Mutating a nanobody against chorismate mutase

The target is chorismate mutase from Anoxynatronum.

Target sequence: MNLMSLRGAITVEEDQAEFIDMAMMELMNTLIQQNQLNEDQVVNLIVSATSDLVSRYPSVVVREQLGWNDTAILNVEEKVVIGQLPRCIRVLLTIQTPLTKSELVHVYLREAVKLRPDWQ

Starting nanobody, numbered sequentially: QVQLQESGGGLVQAGSSLRLACAATGSVSNIASNGWYRQAPGKQRGMVAIILNNGQAFYADSVKGRFTISRDNAKNTVYLQMNSLKPEDTATYYCHARLFVYRGGNVFTRSYWGQGTQVTVSS

Co-folded model of the target and the binder:
């Protein structure tokens, strides 16, 4: 087992609780599926959101829908920078995994692909 | 590359039901999600329903309880069952899919859209 970091990001269509919940679930389900994660592998989850997303903590669905009740979760506000990608949720997971760093799959959904311009 | 083709639209009276279908062709592997969006004249395109590849579905508040999204994986077809239609549901309905694209230890999604099918609900 190796201690690794796993990253993901997604954008939200509007600042409404249901859209934040939908986007966060899409992001988390993709991270889980692509990396074969279960909760007992997750040391902690840090979640950031841009300041234009105020209707909901993105972490709510991690508790309520995924049922990750034993995971340490921190919600933070993303720093405001001119030209930043709006309505963006980012996650950083610290995990224990048999996967190597090159086998991990980081996830950038919807407009968050813009955070990786080298994929253009 | 996928092509999406909607069908099942039409003109109906309020209170009626319609079932929209969206057939996908081409490289249909790696679907992340399917959805239905709608656009009325002079309005922005808005989400109606989305179904993730794990089967979880989400609905706009305006259609919750009346519309149901479903997917037939054998036919690569997504359906929108629309019950208790109201004049406010009048719009062009667009089928949407997001497919995974993998590069350099990362995944993202790309969106694909159908051409749209008209739904008109008269009072």
């Amino acid at each position: 087992m190796n201690l690794m970091s796993l990253r993901g990001a997604i954008t939200v269509e509007e600042d409404q609780a249901e859209f934040i919940d939908m986007a966060m679930m899409e992001l988390m389900n993709t991270l889980i599926q692509q990396n074969q994660l279960n909760e007992d592998q997750v040391v902690n989850l840090i979640v950031s959101a841009t300041s234009d997303l105020v209707s909901r903590y993105p972490s709510v669905v991690v508790r309520e829908q995924l049922g990750w009740n034993d995971t340490a979760i921190l919600n933070v506000e993303e720093k405001v920078v001119i030209g930043q990608l709006p309505r963006c949720i980012r996650v950083l997971l610290t995990i224990q995994t048999p996967l190597t760093k090159s086998e991990l799959v980081h996830v950038y959904l919807r407009e968050a692909v813009k955070l990786r311009p080298d994929w253009q | 590359q996928v092509q999406l083709q909607e069908s099942g639209g039409g003109l109906v009276q309020a209170g009626s039901s319609l079932r929209l279908a969206c057939a996908a062709t081409g490289s249909v592997s790696n679907i992340a999600s399917n959805g239905w969006y709608r656009q009325a004249p002079g309005k922005q395109r808005g989400m109606v329903a989305i179904i993730l590849n794990n089967g979880q579905a989400f609905y706009a508040d305006s259609v919750k309880g009346r519309f149901t999204i479903s997917r037939d994986n054998a036919k690569n077809t997504v359906y929108l069952q629309m019950n208790s239609l109201k004049p406010e549901d009048t719009a062009t309905y667009y089928c949407h899919a997001r497919l995974f694209v993998y590069r350099g230890g990362n995944v993202f999604t790309r969106s694909y859209w159908g051409q749209g099918t008209q739904v008109t609900v008269s009072s």

All structures and binding outcomes here are computed, and none comes from an experiment.

The first mutant changes leucine 52 to tyrosine in CDR2, where the leucine rests against the target's Glu26. From what the model says, this likely diminishes binding greatly. The tyrosine contacts Glu26 and Asn29 and hydrogen-bonds to the Glu26 backbone, but the binder's Gln56 loses its bond to target Gln65. The larger ring may displace its neighbors. The starting design remains the incumbent.

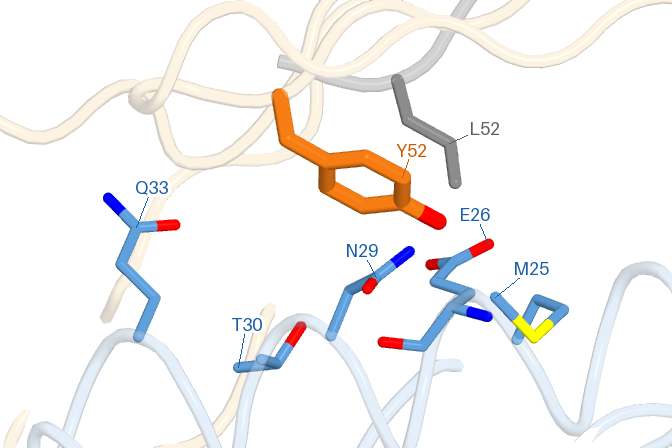
Leucine 52 to tyrosine, with the old side chain gray, the new one orange, and target residues including Glu26 and Asn29 blue. In every panel, a dashed line is a polar contact in that particular model; the description keeps to bonds found in a majority of the models.

Next come tyrosine 59 to phenylalanine in CDR2 and valine 107 to threonine in CDR3. Tyr59 grazes target Glu18, while the valine touches target Val105 and Val107 and pairs through its backbone with His106 and Tyr108. This mutant is predicted to bind more weakly than the incumbent. Phe59 still grazes Glu18. Thr107 keeps the pairing but trades the valine contacts for a hydrogen bond to Gln34. A hydroxyl may suit this nonpolar spot poorly, though neither mutation is tested alone.

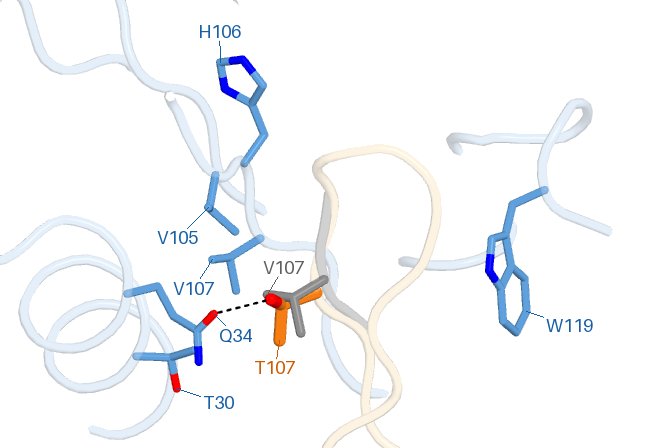
Valine 107 to threonine, near target Gln34, Val105 and Val107.

Asparagine 53 to serine alters a CDR2 residue that hydrogen-bonds to target Gln33. The computed effect on binding is detrimental. Serine only brushes Gln33 and is probably too short to hold the bond.

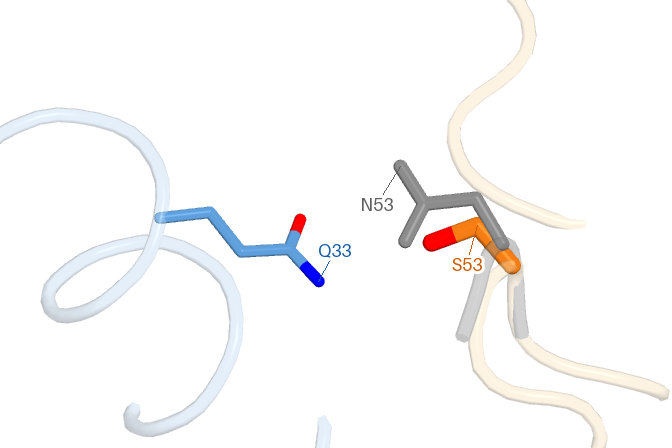
Asparagine 53 to serine, beside target Gln33.

Tyrosine 102 to histidine replaces a CDR3 ring that lies against target Gln34 and hydrogen-bonds to it. Once this mutation is made, the modelled interaction is about as strong as before. Histidine keeps the bond without the packing, and nearby contacts shift, including a new salt bridge from binder Arg98 to target Glu13. Gains and losses may cancel. The incumbent stays.

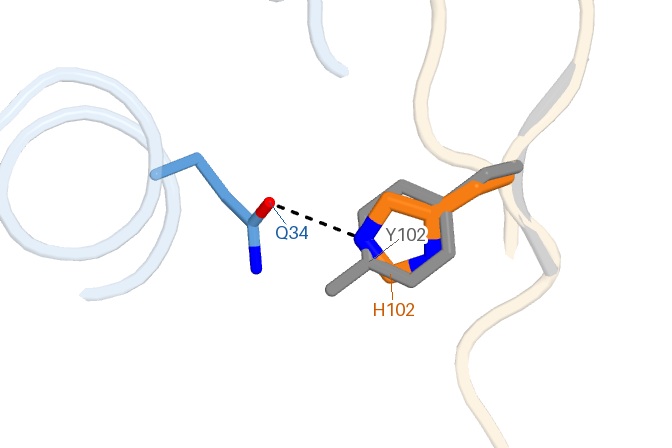
Tyrosine 102 to histidine, beside target Gln34.

Phenylalanine 100 to leucine and phenylalanine 108 to tryptophan come together in CDR3. Phe100 sits against target Thr30, and Phe108 against Val113 and Trp119. At a quick pass, the pair seems to hurt predicted binding badly. No reliable bound arrangement emerges, so contacts cannot explain the result. Leucine may underfill its site, or tryptophan may crowd the other.

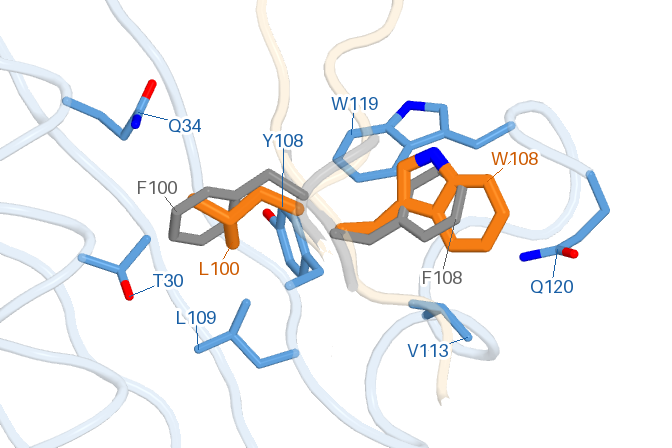
Phenylalanine 100 to leucine and phenylalanine 108 to tryptophan, near target Thr30, Val113 and Trp119.

The next mutant combines isoleucine 31 to valine with valine 107 to alanine. Ile31, in CDR1, has no lasting target contact, while the binder's Val107 touches target Val105 and Val107. What the pair does to computed binding is strengthen it. Val31 stays off the target. Ala107 gives up the side-chain contacts but keeps its backbone bonds to His106 and Tyr108, while binder Val101 and Tyr102 gain contact with target Trp119 and Val105, respectively. A smaller residue may let the loop settle, although the credit cannot be divided. Both mutations enter the incumbent.

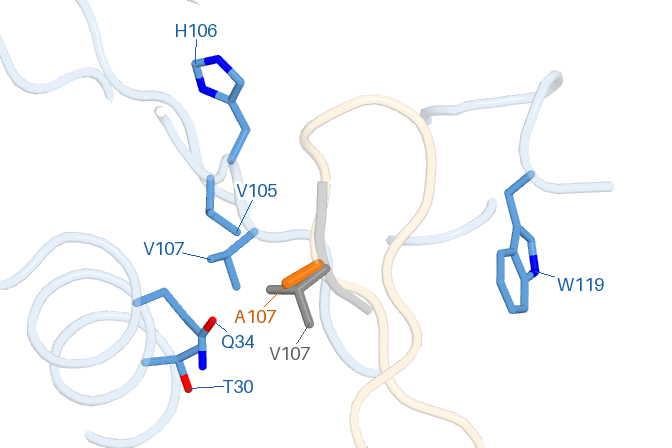
Valine 107 to alanine, near target Val105, His106 and Val107.

Glutamine 56 to asparagine shortens a CDR2 side chain that hydrogen-bonds to target Gln65. The model says this likely diminishes binding. Asn56 loses the bond and only skims Met25 and Asn29, suggesting that the amide needs glutamine's reach.

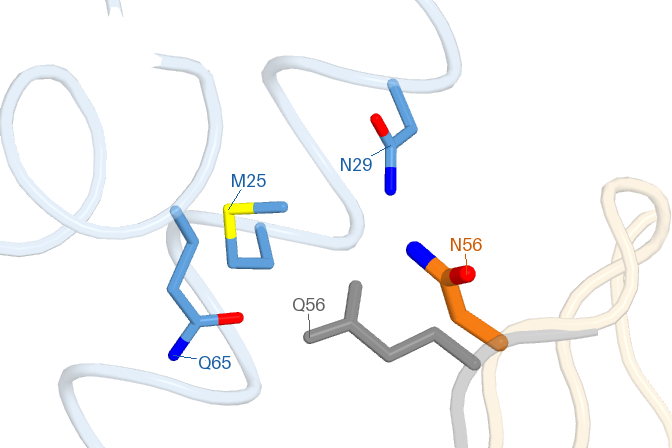
Glutamine 56 to asparagine, near target Met25, Asn29 and Gln65.

Glycine 105 to asparagine adds a side chain where CDR3 makes a backbone bond with target His106. This mutant is predicted to bind more strongly than the incumbent. Asn105 keeps that bond and adds another to the backbone of target Lys101, which plausibly outweighs the lost contact between binder Tyr102 and target Val105. The mutation is carried forward.

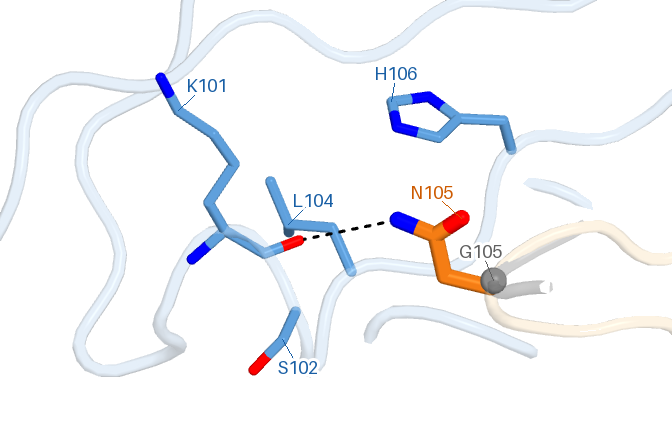
Glycine 105 to asparagine, near target Lys101 and His106.

Asparagine 106 to proline is paired with threonine 109 to serine, both in CDR3. Asn106 leans on target Tyr108 and hydrogen-bonds to Arg116, while Thr109 lightly touches target Tyr108, Leu109 and Arg110. The modelled effect on binding is severely detrimental. The complex is too uncertain to read contacts from, and this mutant cannot separate the two mutations.

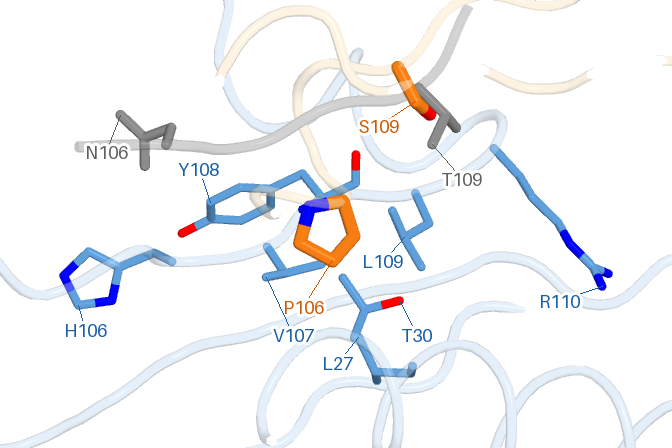
Asparagine 106 to proline and threonine 109 to serine, laid onto the earlier pose near target His106, Tyr108 and Leu109.

Another mutant carries glutamine 56 to asparagine, arginine 98 to tyrosine and asparagine 106 to proline. Gln56 bonds to target Gln65, Arg98 in CDR3 lies against the like-charged target Arg110, and Asn106 contacts target Tyr108 and Arg116. Once these are made, the predicted interaction is badly undermined. The model finds no dependable placement, so any benefit of removing the charge is hidden.

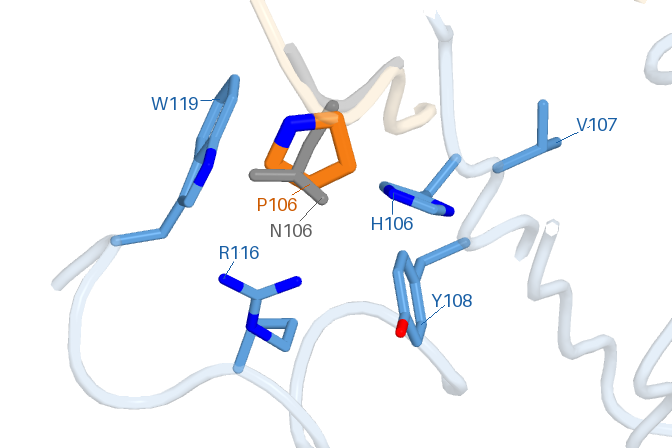
Asparagine 106 to proline, near target Tyr108 and Arg116.

Leucine 52 to aspartate, phenylalanine 100 to glutamate and phenylalanine 108 to tyrosine follow together. Leu52 touches target Glu26, Phe100 touches Thr30, and Phe108 sits among target Tyr108, Val113, Arg116 and Trp119. At a quick pass, the set seems to hurt computed binding greatly. No trustworthy complex results. Aspartate beside Glu26 could be repelled, and the other mutations add polarity to nonpolar contacts, but these explanations are conjecture.

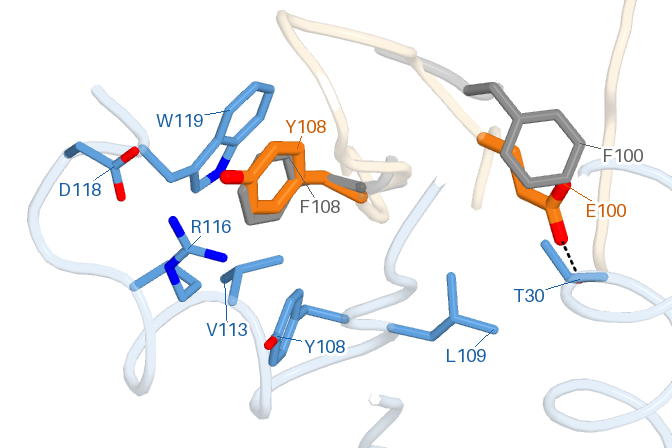
Phenylalanine 100 to glutamate and phenylalanine 108 to tyrosine, near target Thr30, Val113 and Trp119.

Asparagine 106 to proline now appears alone, replacing the side chain that contacts target Tyr108 and Arg116. What it does to predicted binding is weaken it sharply. Again the binder has no reliable placement. Proline removes the amide and constrains the backbone between residues that pair with the target's strand, which could account for the earlier proline mutants too.

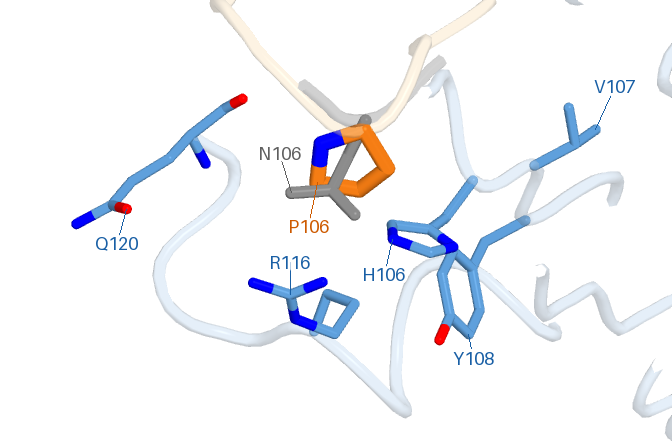
Asparagine 106 to proline, near target His106, Tyr108 and Arg116.

The next mutant makes phenylalanine 58 to isoleucine, arginine 98 to glycine and arginine 110 to asparagine. Phe58, in CDR2, covers target Met22 and Met25. Arg98 sits against target Arg110, and the binder's own Arg110 grazes Trp119. From what the model says, the set likely enhances binding. Ile58 keeps both methionines and adds Glu26, while Gly98 and Asn110 make no persistent contact. Binder Ile50 shifts from Met22 to Glu26, and Leu52 and Gln56 move to Asn29, leaving Glu26 and Gln65. Relieved repulsion or a better CDR2 fit may be responsible. All three mutations enter the incumbent.

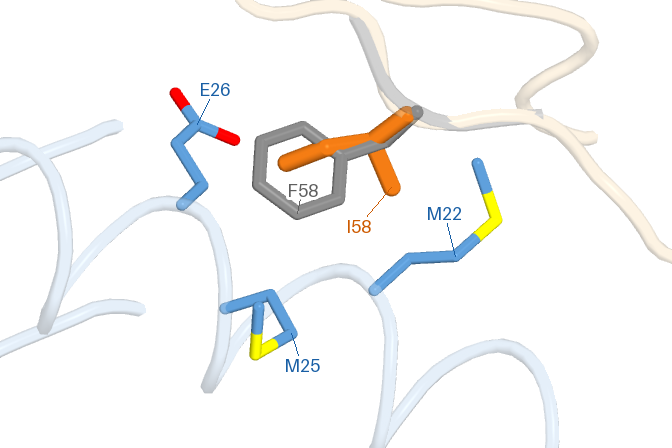
Phenylalanine 58 to isoleucine, with the earlier binder laid onto the new pose, near target Met22, Met25 and Glu26.

Asparagine 54 to glycine, isoleucine 58 to phenylalanine and threonine 109 to serine come next. Asn54, in CDR2, rests on target Gln33, Ile58 spans Met22, Met25 and Glu26, and Thr109 bonds to the target backbone at Tyr108 and Arg110. This mutant is predicted to bind far more weakly than the incumbent. Gly54 hardly reaches Gln33, Phe58 retains only Met25, and Ser109 touches Leu109 but loses the Arg110 bond. Binder Asn53 also releases Gln33. The losses probably add up.

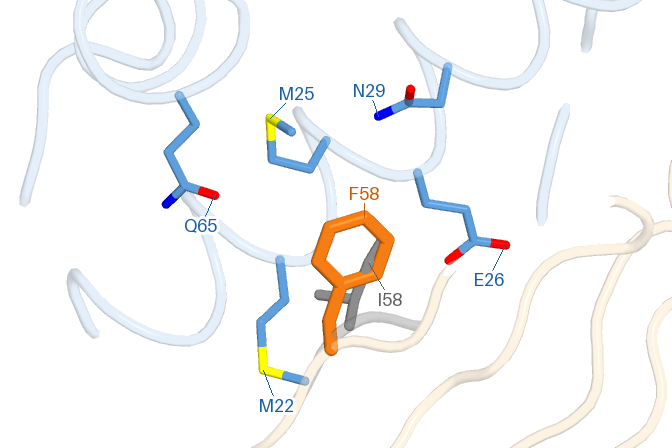
Isoleucine 58 to phenylalanine, near target Met22, Met25 and Glu26.

Glutamine 56 to asparagine and asparagine 106 to proline are joined by alanine 57 to threonine. Gln56 now bonds to target Asn29, and Ala57 in CDR2 has no stable contact. Asn106 bonds to target Arg7 and lies against His106, Tyr108 and Trp119. The computed effect on binding is strongly detrimental. Asn56 only brushes Met25, and neither Thr57 nor Pro106 holds the target. Binder Tyr102, Arg103 and Asn105 lose hydrogen bonds, suggesting that CDR3 is dislodged.

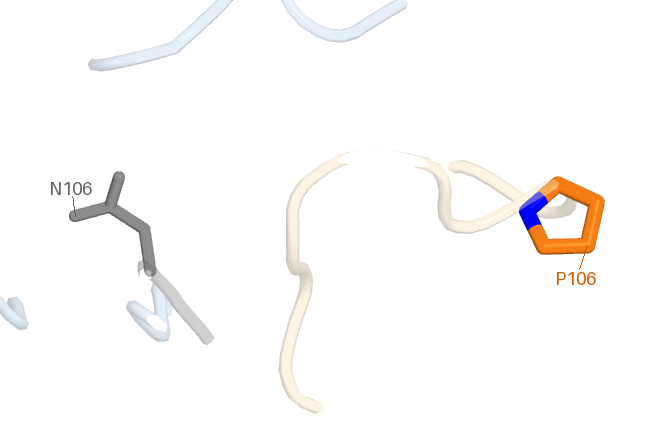
Asparagine 106 to proline, with the earlier binder laid onto the new pose and no target residue close enough to draw.

Asparagine 106 to proline is tried alone on this incumbent, at the residue contacting target Arg7, His106, Tyr108 and Trp119. Once it is made, the modelled interaction is greatly undermined. Proline retains only Tyr108, and binder Thr109 loses its bond to target Arg110. The missing amide and stiffer backbone are again the likely causes.

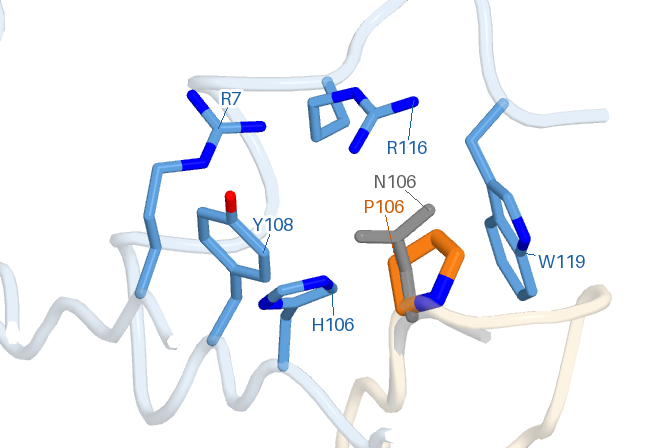
Asparagine 106 to proline, near target Arg7, His106, Tyr108 and Trp119.

The best design is therefore the incumbent carrying Val31, Ile58, Gly98, Asn105, Ala107 and Asn110. It is predicted to bind far better than the start, with a confidently modelled interface.

Final sequence: QVQLQESGGGLVQAGSSLRLACAATGSVSNVASNGWYRQAPGKQRGMVAIILNNGQAIYADSVKGRFTISRDNAKNTVYLQMNSLKPEDTATYYCHAGLFVYRGNNAFTNSYWGQGTQVTVSS

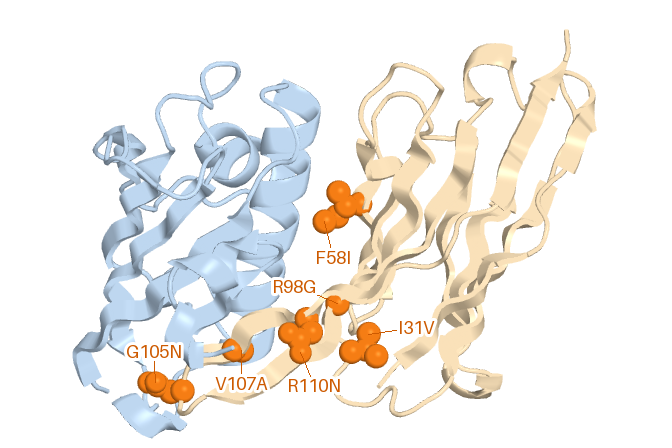
The final complex, with the target pale blue, the binder pale orange and the mutated side chains as orange spheres.

The predictions favor a CDR3 that pairs its backbone with the target's strand at His106 and Tyr108, through binder positions 105, 107 and 109. Asparagine suits 105, where it reaches the target's Lys101 backbone, and 106, where it bonds to Arg7. Position 107 accepts a small nonpolar residue. The best design keeps binder Thr109, with Phe108 against target Val113 and Trp119 and Phe100 against Thr30, though these were changed only in combinations. Tyrosine or histidine at 102 can bond to target Gln34.

Along the target helix from Met22 to Gln33, the predictions favor aliphatic side chains at binder positions 52 and 58, and amides with enough reach at 53 and 56. They argue against tyrosine at 52, shorter side chains at 53 or 56, and especially proline at 106. More tentatively, they discourage acidic residues at 52 and 100 and a positive charge at 98 facing the target's Arg110.